The target was a nuclear transport factor 2 family protein from Actinomycetes, possibly a single domain of a longer chain.

Target sequence: MSAFPDNLRKAISTHDLEALVACFTQDYRCDMPTHPARSFVGQDVVRKNWTGLFARVPDIEARVLRSVQDGDVVWSEWEMTGTAVDDTRFLARGVVVAHTEGDRVAQANFYLDPVERDGA

Starting binder, a 67-residue minibinder: QNPRDYFKSIDDLIEFLEEMAAEEGNEIKRRSAEHIIDVLERAKERGEDEDAALERGFRALKRLLAQ

The predicted pose of the binder on its target:
Amino acid sequence: MSAFPDNLRKAISTHDLEALVACFTQDYRCDMPTHPARSFVGQDVVRKNWTGLFARVPDIEARVLRSVQDGDVVWSEWEMTGTAVDDTRFLARGVVVAHTEGDRVAQANFYLDPVERDGA
Amino acid sequence: QNPRDYFKSIDDLIEFLEEMAAEEGNEIKRRSAEHIIDVLERAKERGEDEDAALERGFRALKRLLAQ
Repeated sequence: MSAFPDNLRKAISTHDLEALVACFTQDYRCDMPTHPARSFVGQDVVRKNWTGLFARVPDIEARVLRSVQDGDVVWSEWEMTGTAVDDTRFLARGVVVAHTEGDRVAQANFYLDPVERDGA
Repeated sequence: QNPRDYFKSIDDLIEFLEEMAAEEGNEIKRRSAEHIIDVLERAKERGEDEDAALERGFRALKRLLAQ
């Protein structure tokens, strides 16, 4: 059983940047199929992106709503919440389809985005 | 808590945050302080009500310090 997604959830919710980066392989590939220009490769980009998000949403918390493991592939459904520094609510939801190598994610399809207008 | 008990103006809060950021070794916390400064500077540029902007900035500072 892979430590993902619980290792990532814990790292996000404890604001532990290096534990978060360690959830991914050095050459991790993040594919964002609905936003392909945002796709990237490497732990250094993971660190950069999450450094920015932690700074913008200092109280971010993450929940894994459910997950299913099929061999080396883990399907997980997520919710992230917090209050951004500009006093706006941060709310993101979606699914991560992760291909794991041991306890680390080597490639993922990332479908986790901010929730748009949830009922004005 | 009344932000006026601690800060007399938006500029006063900005100065505090600038000093905090300059002394902060943790990149995430430093950038958080810089983001709050940006929010306050934008509020000044837009002519927002000073009490409202100061209260918003003070809440953001409290959230940062709670980390």

The site on the target combined helical residues (Leu17 and the stretch from Thr51 to Arg56), nearby loop residues including Pro58, and a strand-and-loop segment from Thr83 to Asp87. The binder faced it with its second and third helices and its C-terminal residue. Every structure here, and every gain or loss in binding, was computed rather than measured.

The first mutant carried H35L, in the binder's second helix, where His35 had rested against the target's Ala55, Arg56 and Val85. Predicted binding was greatly enhanced, and this became the running best. Leu35 kept the Ala55 and Arg56 contacts, while the binder's Val39 gained one with Val85. Leucine probably suited this largely nonpolar patch because it has no polar ring to bury.

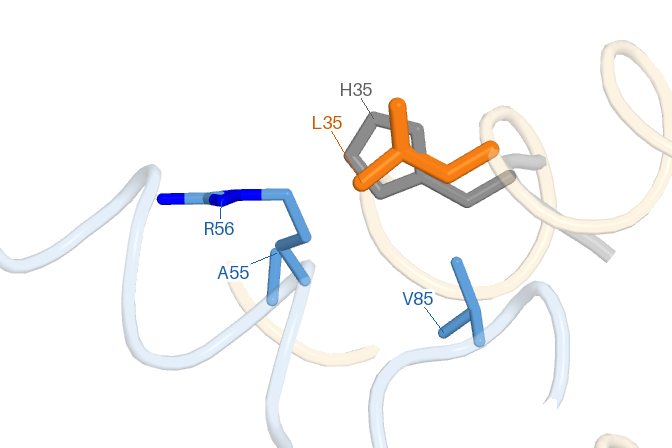
H35L beside the target's Ala55, Arg56 and Val85, with the old side chain gray, the new one orange and target residues blue. Throughout, dashed lines are the polar contacts of just the one model drawn; the text follows the consensus of the predictions, so the two can differ.

In the third helix, R59P replaced an arginine that formed a salt bridge with the target's Asp87. Where this edit was made, modelled affinity fell steeply. No reliable binding arrangement emerged. Proline removes the charge and lacks the backbone hydrogen a helix needs, so either could have been responsible.

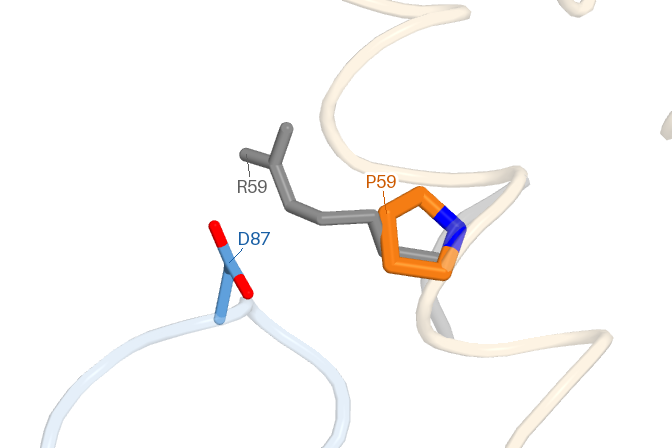
R59P, overlaid on the earlier pose, with the target's Asp87.

The binder's Ser32, which touched the target's Ala55 and hydrogen-bonded to its backbone, was changed by S32F. With this edit, computed binding weakened sharply. The complex could not be modelled with confidence. A phenyl ring cannot make that hydrogen bond and was probably too large for so close an approach.

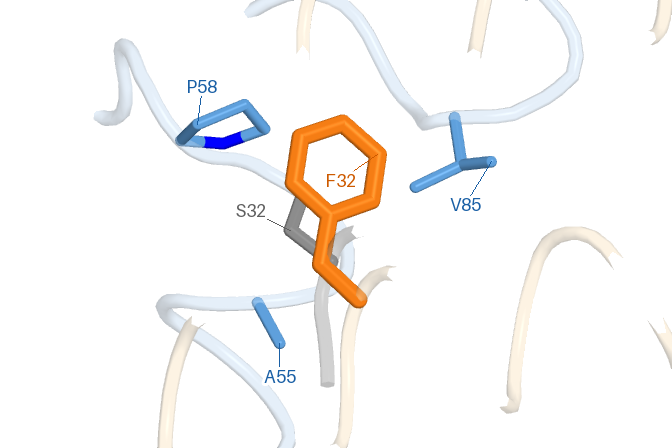
S32F with the target's Ala55, Pro58 and Val85.

Mutant R59M exchanged the arginine paired with the target's Asp87 for a long, uncharged side chain. Predicted binding was greatly diminished. Met59 found no lasting partner, the binder's Val39 left Val85, and its Arg63 lost a hydrogen bond to the Ala84 backbone. Since methionine fits helices well, the missing charge was the likely cause.

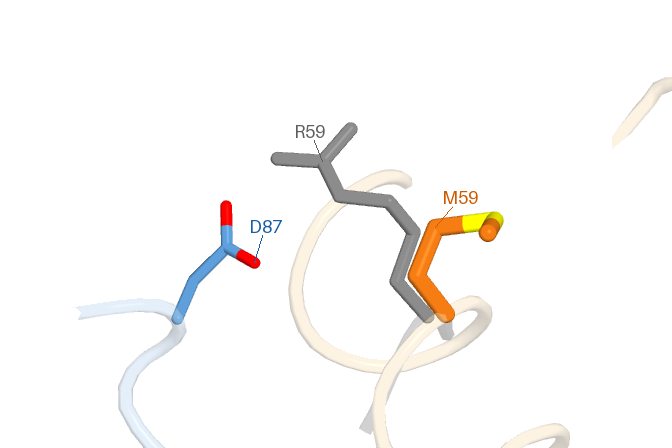
R59M with the target's Asp87.

I28L and V39A came together in the second helix. Ile28 had nestled among the target's Leu17, Thr51, Phe54 and Ala55, while Val39 touched Val85 and Asp86. Where both edits were made, expected affinity dropped a long way. The binder's placement became uncertain. Both edits altered nonpolar packing, but this mutant could not separate their effects.

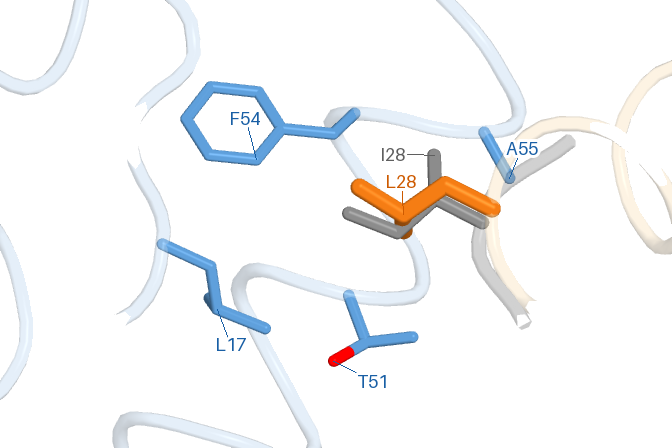
I28L with the target's Leu17, Thr51, Phe54 and Ala55.

I28L was then made alone, reshaping the side chain in that same cluster without changing its size. With this edit, predicted binding weakened. Leu28 retained the target's Thr51 and Phe54 but lost Leu17 and Ala55, and the binder's Glu27 parted from Thr51. Isoleucine's branch near the backbone apparently fitted better. The double mutant's steeper fall suggested that V39A had added a cost there.

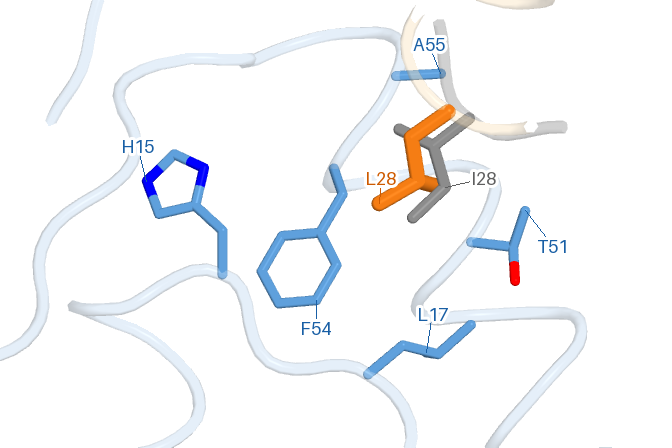
I28L with the target's His15, Leu17, Thr51, Phe54 and Ala55.

Mutant S32A removed just the hydroxyl of the serine that bonded to the target's Ala55 backbone. Computed binding was diminished. Ala32 still touched Ala55, but without the hydrogen bond. Alanine did less harm than phenylalanine, suggesting that both small size and the hydroxyl mattered.

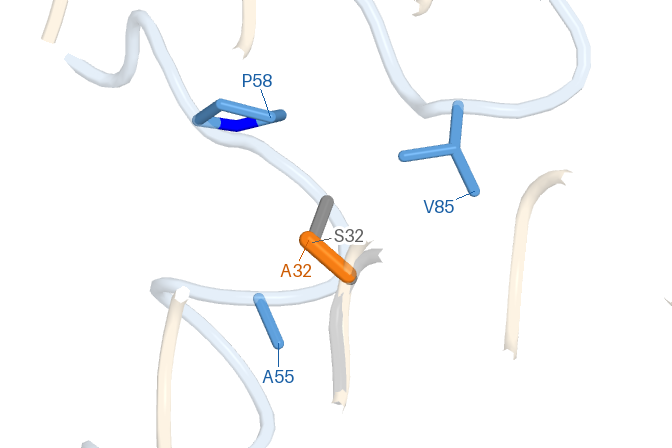
S32A with the target's Ala55, Pro58 and Val85.

R63E reversed a charge in the third helix. Arg63 had lain against the target's Thr83, hydrogen-bonded to the Ala84 backbone and formed a salt bridge with Asp87. Where this edit was made, modelled affinity plunged. No dependable pose was found. Glutamate could replace neither polar interaction and was probably repelled by Asp87.

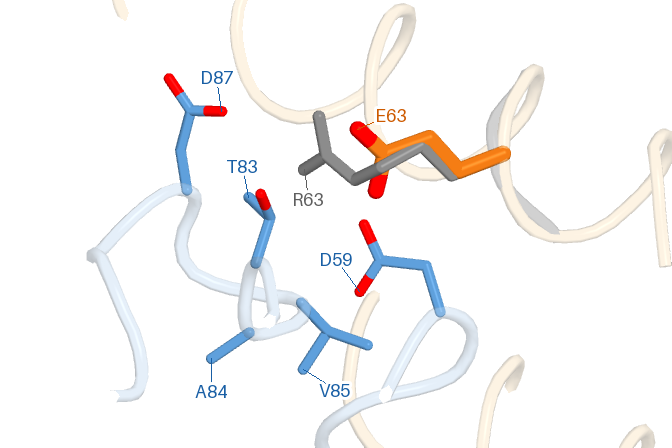
R63E, overlaid on the earlier pose, with the target's Asp59, Thr83, Ala84, Val85 and Asp87.

V39M lengthened the binder side chain that met the target's Val85 and Asp86. With this edit, predicted binding weakened. Met39 touched only Asp86, and the binder's Arg56 lost its contact with Asp87. The longer, flexible chain may have sat less neatly against this loop than compact valine.

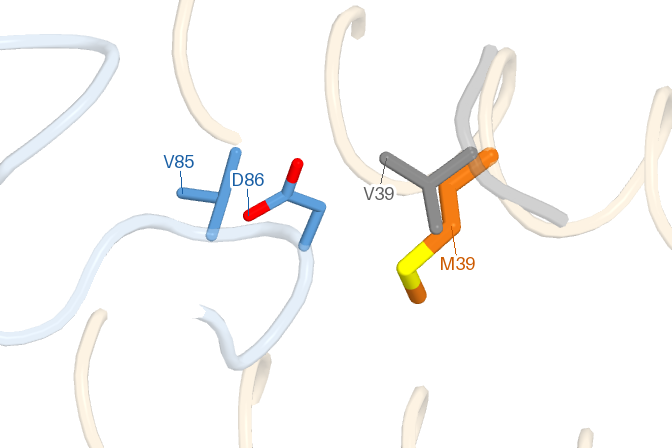
V39M with the target's Val85 and Asp86.

The next mutant combined I28M, at the isoleucine contacting the target's Leu17, Thr51, Phe54 and Ala55, with A60L, at a third-helix alanine touching Val85. Expected binding was much diminished. The model gave no trustworthy placement. Methionine may have lacked isoleucine's fit, or leucine may have crowded Val85, but neither edit was tested alone.

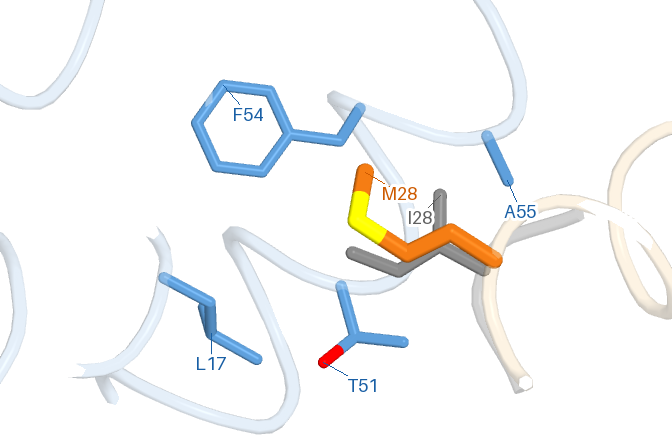
I28M, overlaid on the earlier pose, with the target's Leu17, Thr51, Phe54 and Ala55.

Near the end of the third helix, L64I changed a leucine with no consistent target contact. Where this edit was made, predicted affinity climbed, and the mutant became the running best, carrying H35L and L64I. Ile64 reached the target's Pro58, although the binder's Val39 lost Val85. Moving the branch closer to the backbone probably brought nonpolar surface against the proline ring.

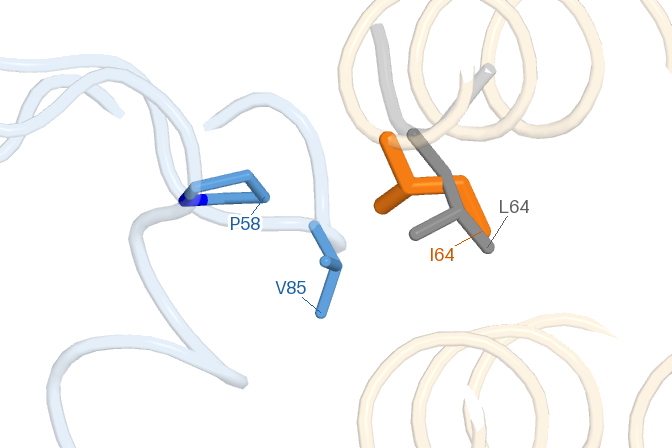
L64I with the target's Pro58 and Val85.

R56E reversed the charge of the binder's Arg56, which had leaned on the target's Asp87 without a salt bridge. With this edit, computed binding weakened greatly. The binder had no convincing position on the target. A carboxylate near Asp86 and Asp87 was probably repelled, so charge could matter even without a direct ion pair.

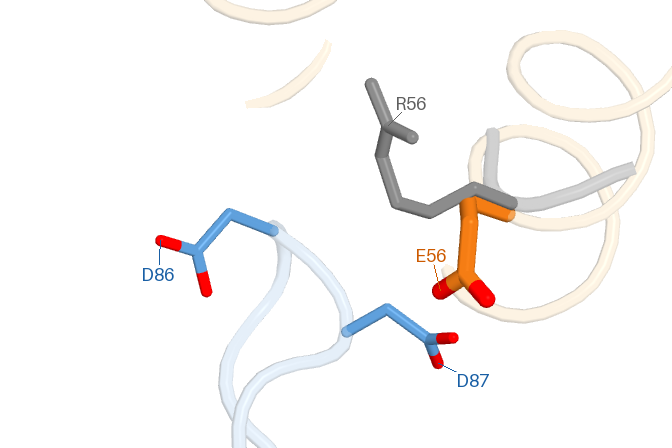
R56E, overlaid on the earlier pose, with the target's Asp86 and Asp87.

Another mutant paired R59H with Q67I. Arg59 had bridged to the target's Asp87, while the terminal Gln67 hydrogen-bonded to His15 and touched Pro58. Predicted binding was severely diminished. The modelled arrangement was unreliable. A short, mostly neutral histidine would be a poor partner for Asp87, consistent with the other edits at this position, but isoleucine also lacks glutamine's hydrogen-bonding amide, so the blame could not be divided.

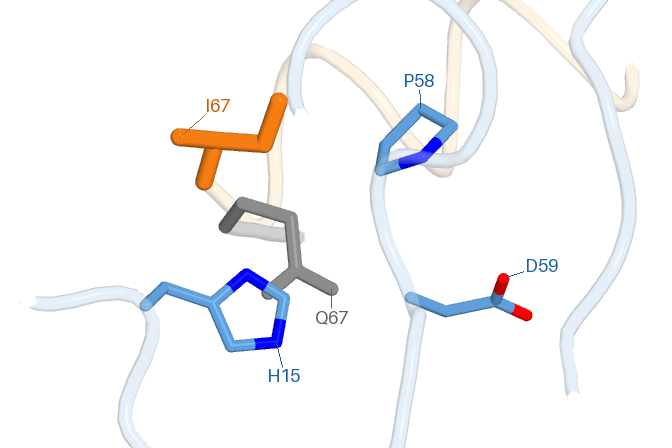
Q67I, overlaid on the earlier pose, with the target's His15, Pro58 and Asp59.

R63Q put a neutral, polar side chain in place of the arginine that engaged the target's Thr83, Ala84 and Asp87. Where this edit was made, modelled affinity fell steeply. Again, no pose could be trusted. Together with R63E, this suggested that avoiding repulsion was not enough and that the position needed arginine's charge, its reach or both.

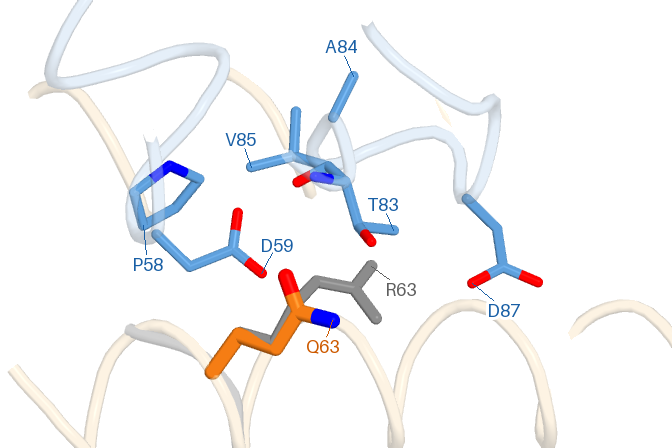
R63Q, overlaid on the earlier pose, with the target's Pro58, Asp59, Thr83, Ala84 and Asp87.

L35F introduced an aromatic ring at the binder leucine that now touched the target's Ala55, Arg56 and Val85. With this edit, expected binding weakened greatly. Phe35 touched the same residues, so the contacts did not explain the result. Since histidine had also trailed leucine, a rigid, flat ring may fit this spot poorly.

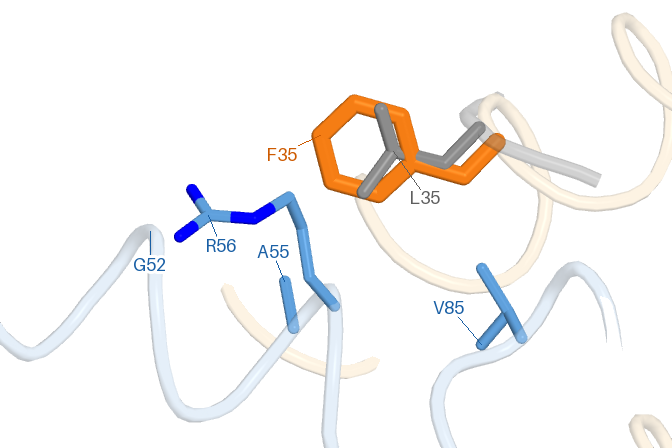
L35F with the target's Gly52, Ala55, Arg56 and Val85.

Mutant I36L with E55A changed a second-helix isoleucine that had packed against the target's Val85, and a third-helix glutamate with no regular target contact. Predicted binding was enhanced, and both edits joined the running best. Leu36 only grazed Val85 and the binder's Ala55 made no steady contact, but its Ile28 picked up the target's Leu17, and its Arg63 added Pro58 and Asp59. The helices may have settled differently, or losing a negative charge may have helped near an acidic surface. Neither edit could be credited alone.

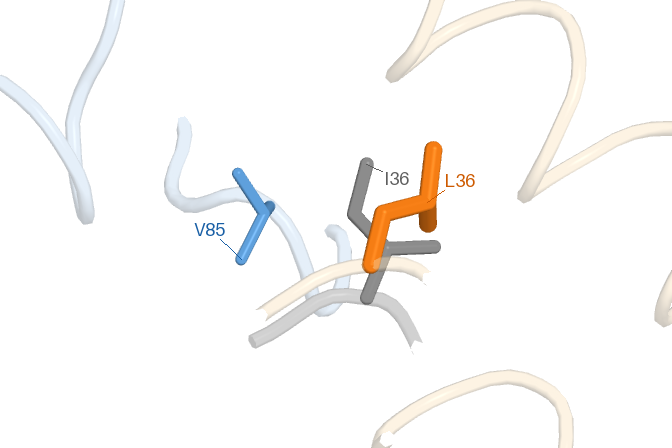
I36L with the target's Val85.

That mutant was the best overall, carrying H35L, I36L, E55A and L64I. It had a confidently modelled interface and was predicted to bind far better than the starting design.

Final binder: QNPRDYFKSIDDLIEFLEEMAAEEGNEIKRRSAELLIDVLERAKERGEDEDAALARGFRALKRILAQ

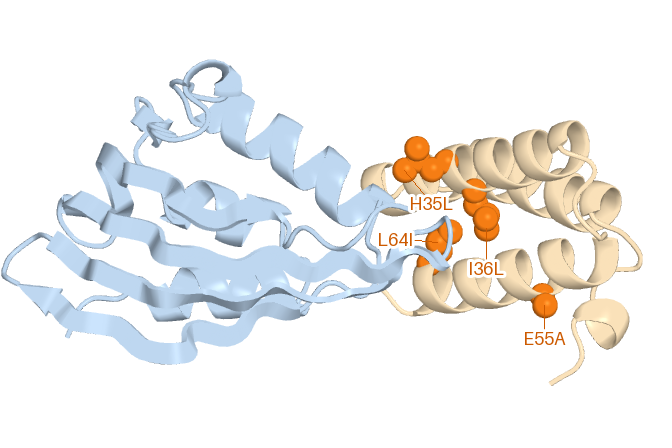
The whole final complex, with the target pale blue, the binder pale orange and side chains that differ from the start shown as orange spheres.

For this target, the predictions favored a positively charged third helix, with the binder's Arg59 and Arg63 forming salt bridges to the target's Asp87 and the binder's Arg56 alongside. They also favored closely fitted aliphatic side chains: Ile28 against the target's Leu17, Thr51, Phe54 and Ala55; Leu35 against its Ala55, Arg56 and Val85; Val39 against Asp86; and Ile64 against Pro58 and Val85. The binder's Ser32 supplied a small hydrogen-bond donor for the target's Ala55 backbone. Its Ala60 and Gln67 also made contact, though their individual worth remained untested.

The predictions argued against acidic side chains facing Asp87, neutral replacements for Arg59 or Arg63, aromatic rings at binder positions 32 and 35, and methionine at 39. Even leucine and isoleucine were not interchangeable, so the modelled preference was for the shape of a nonpolar side chain as well as its chemistry.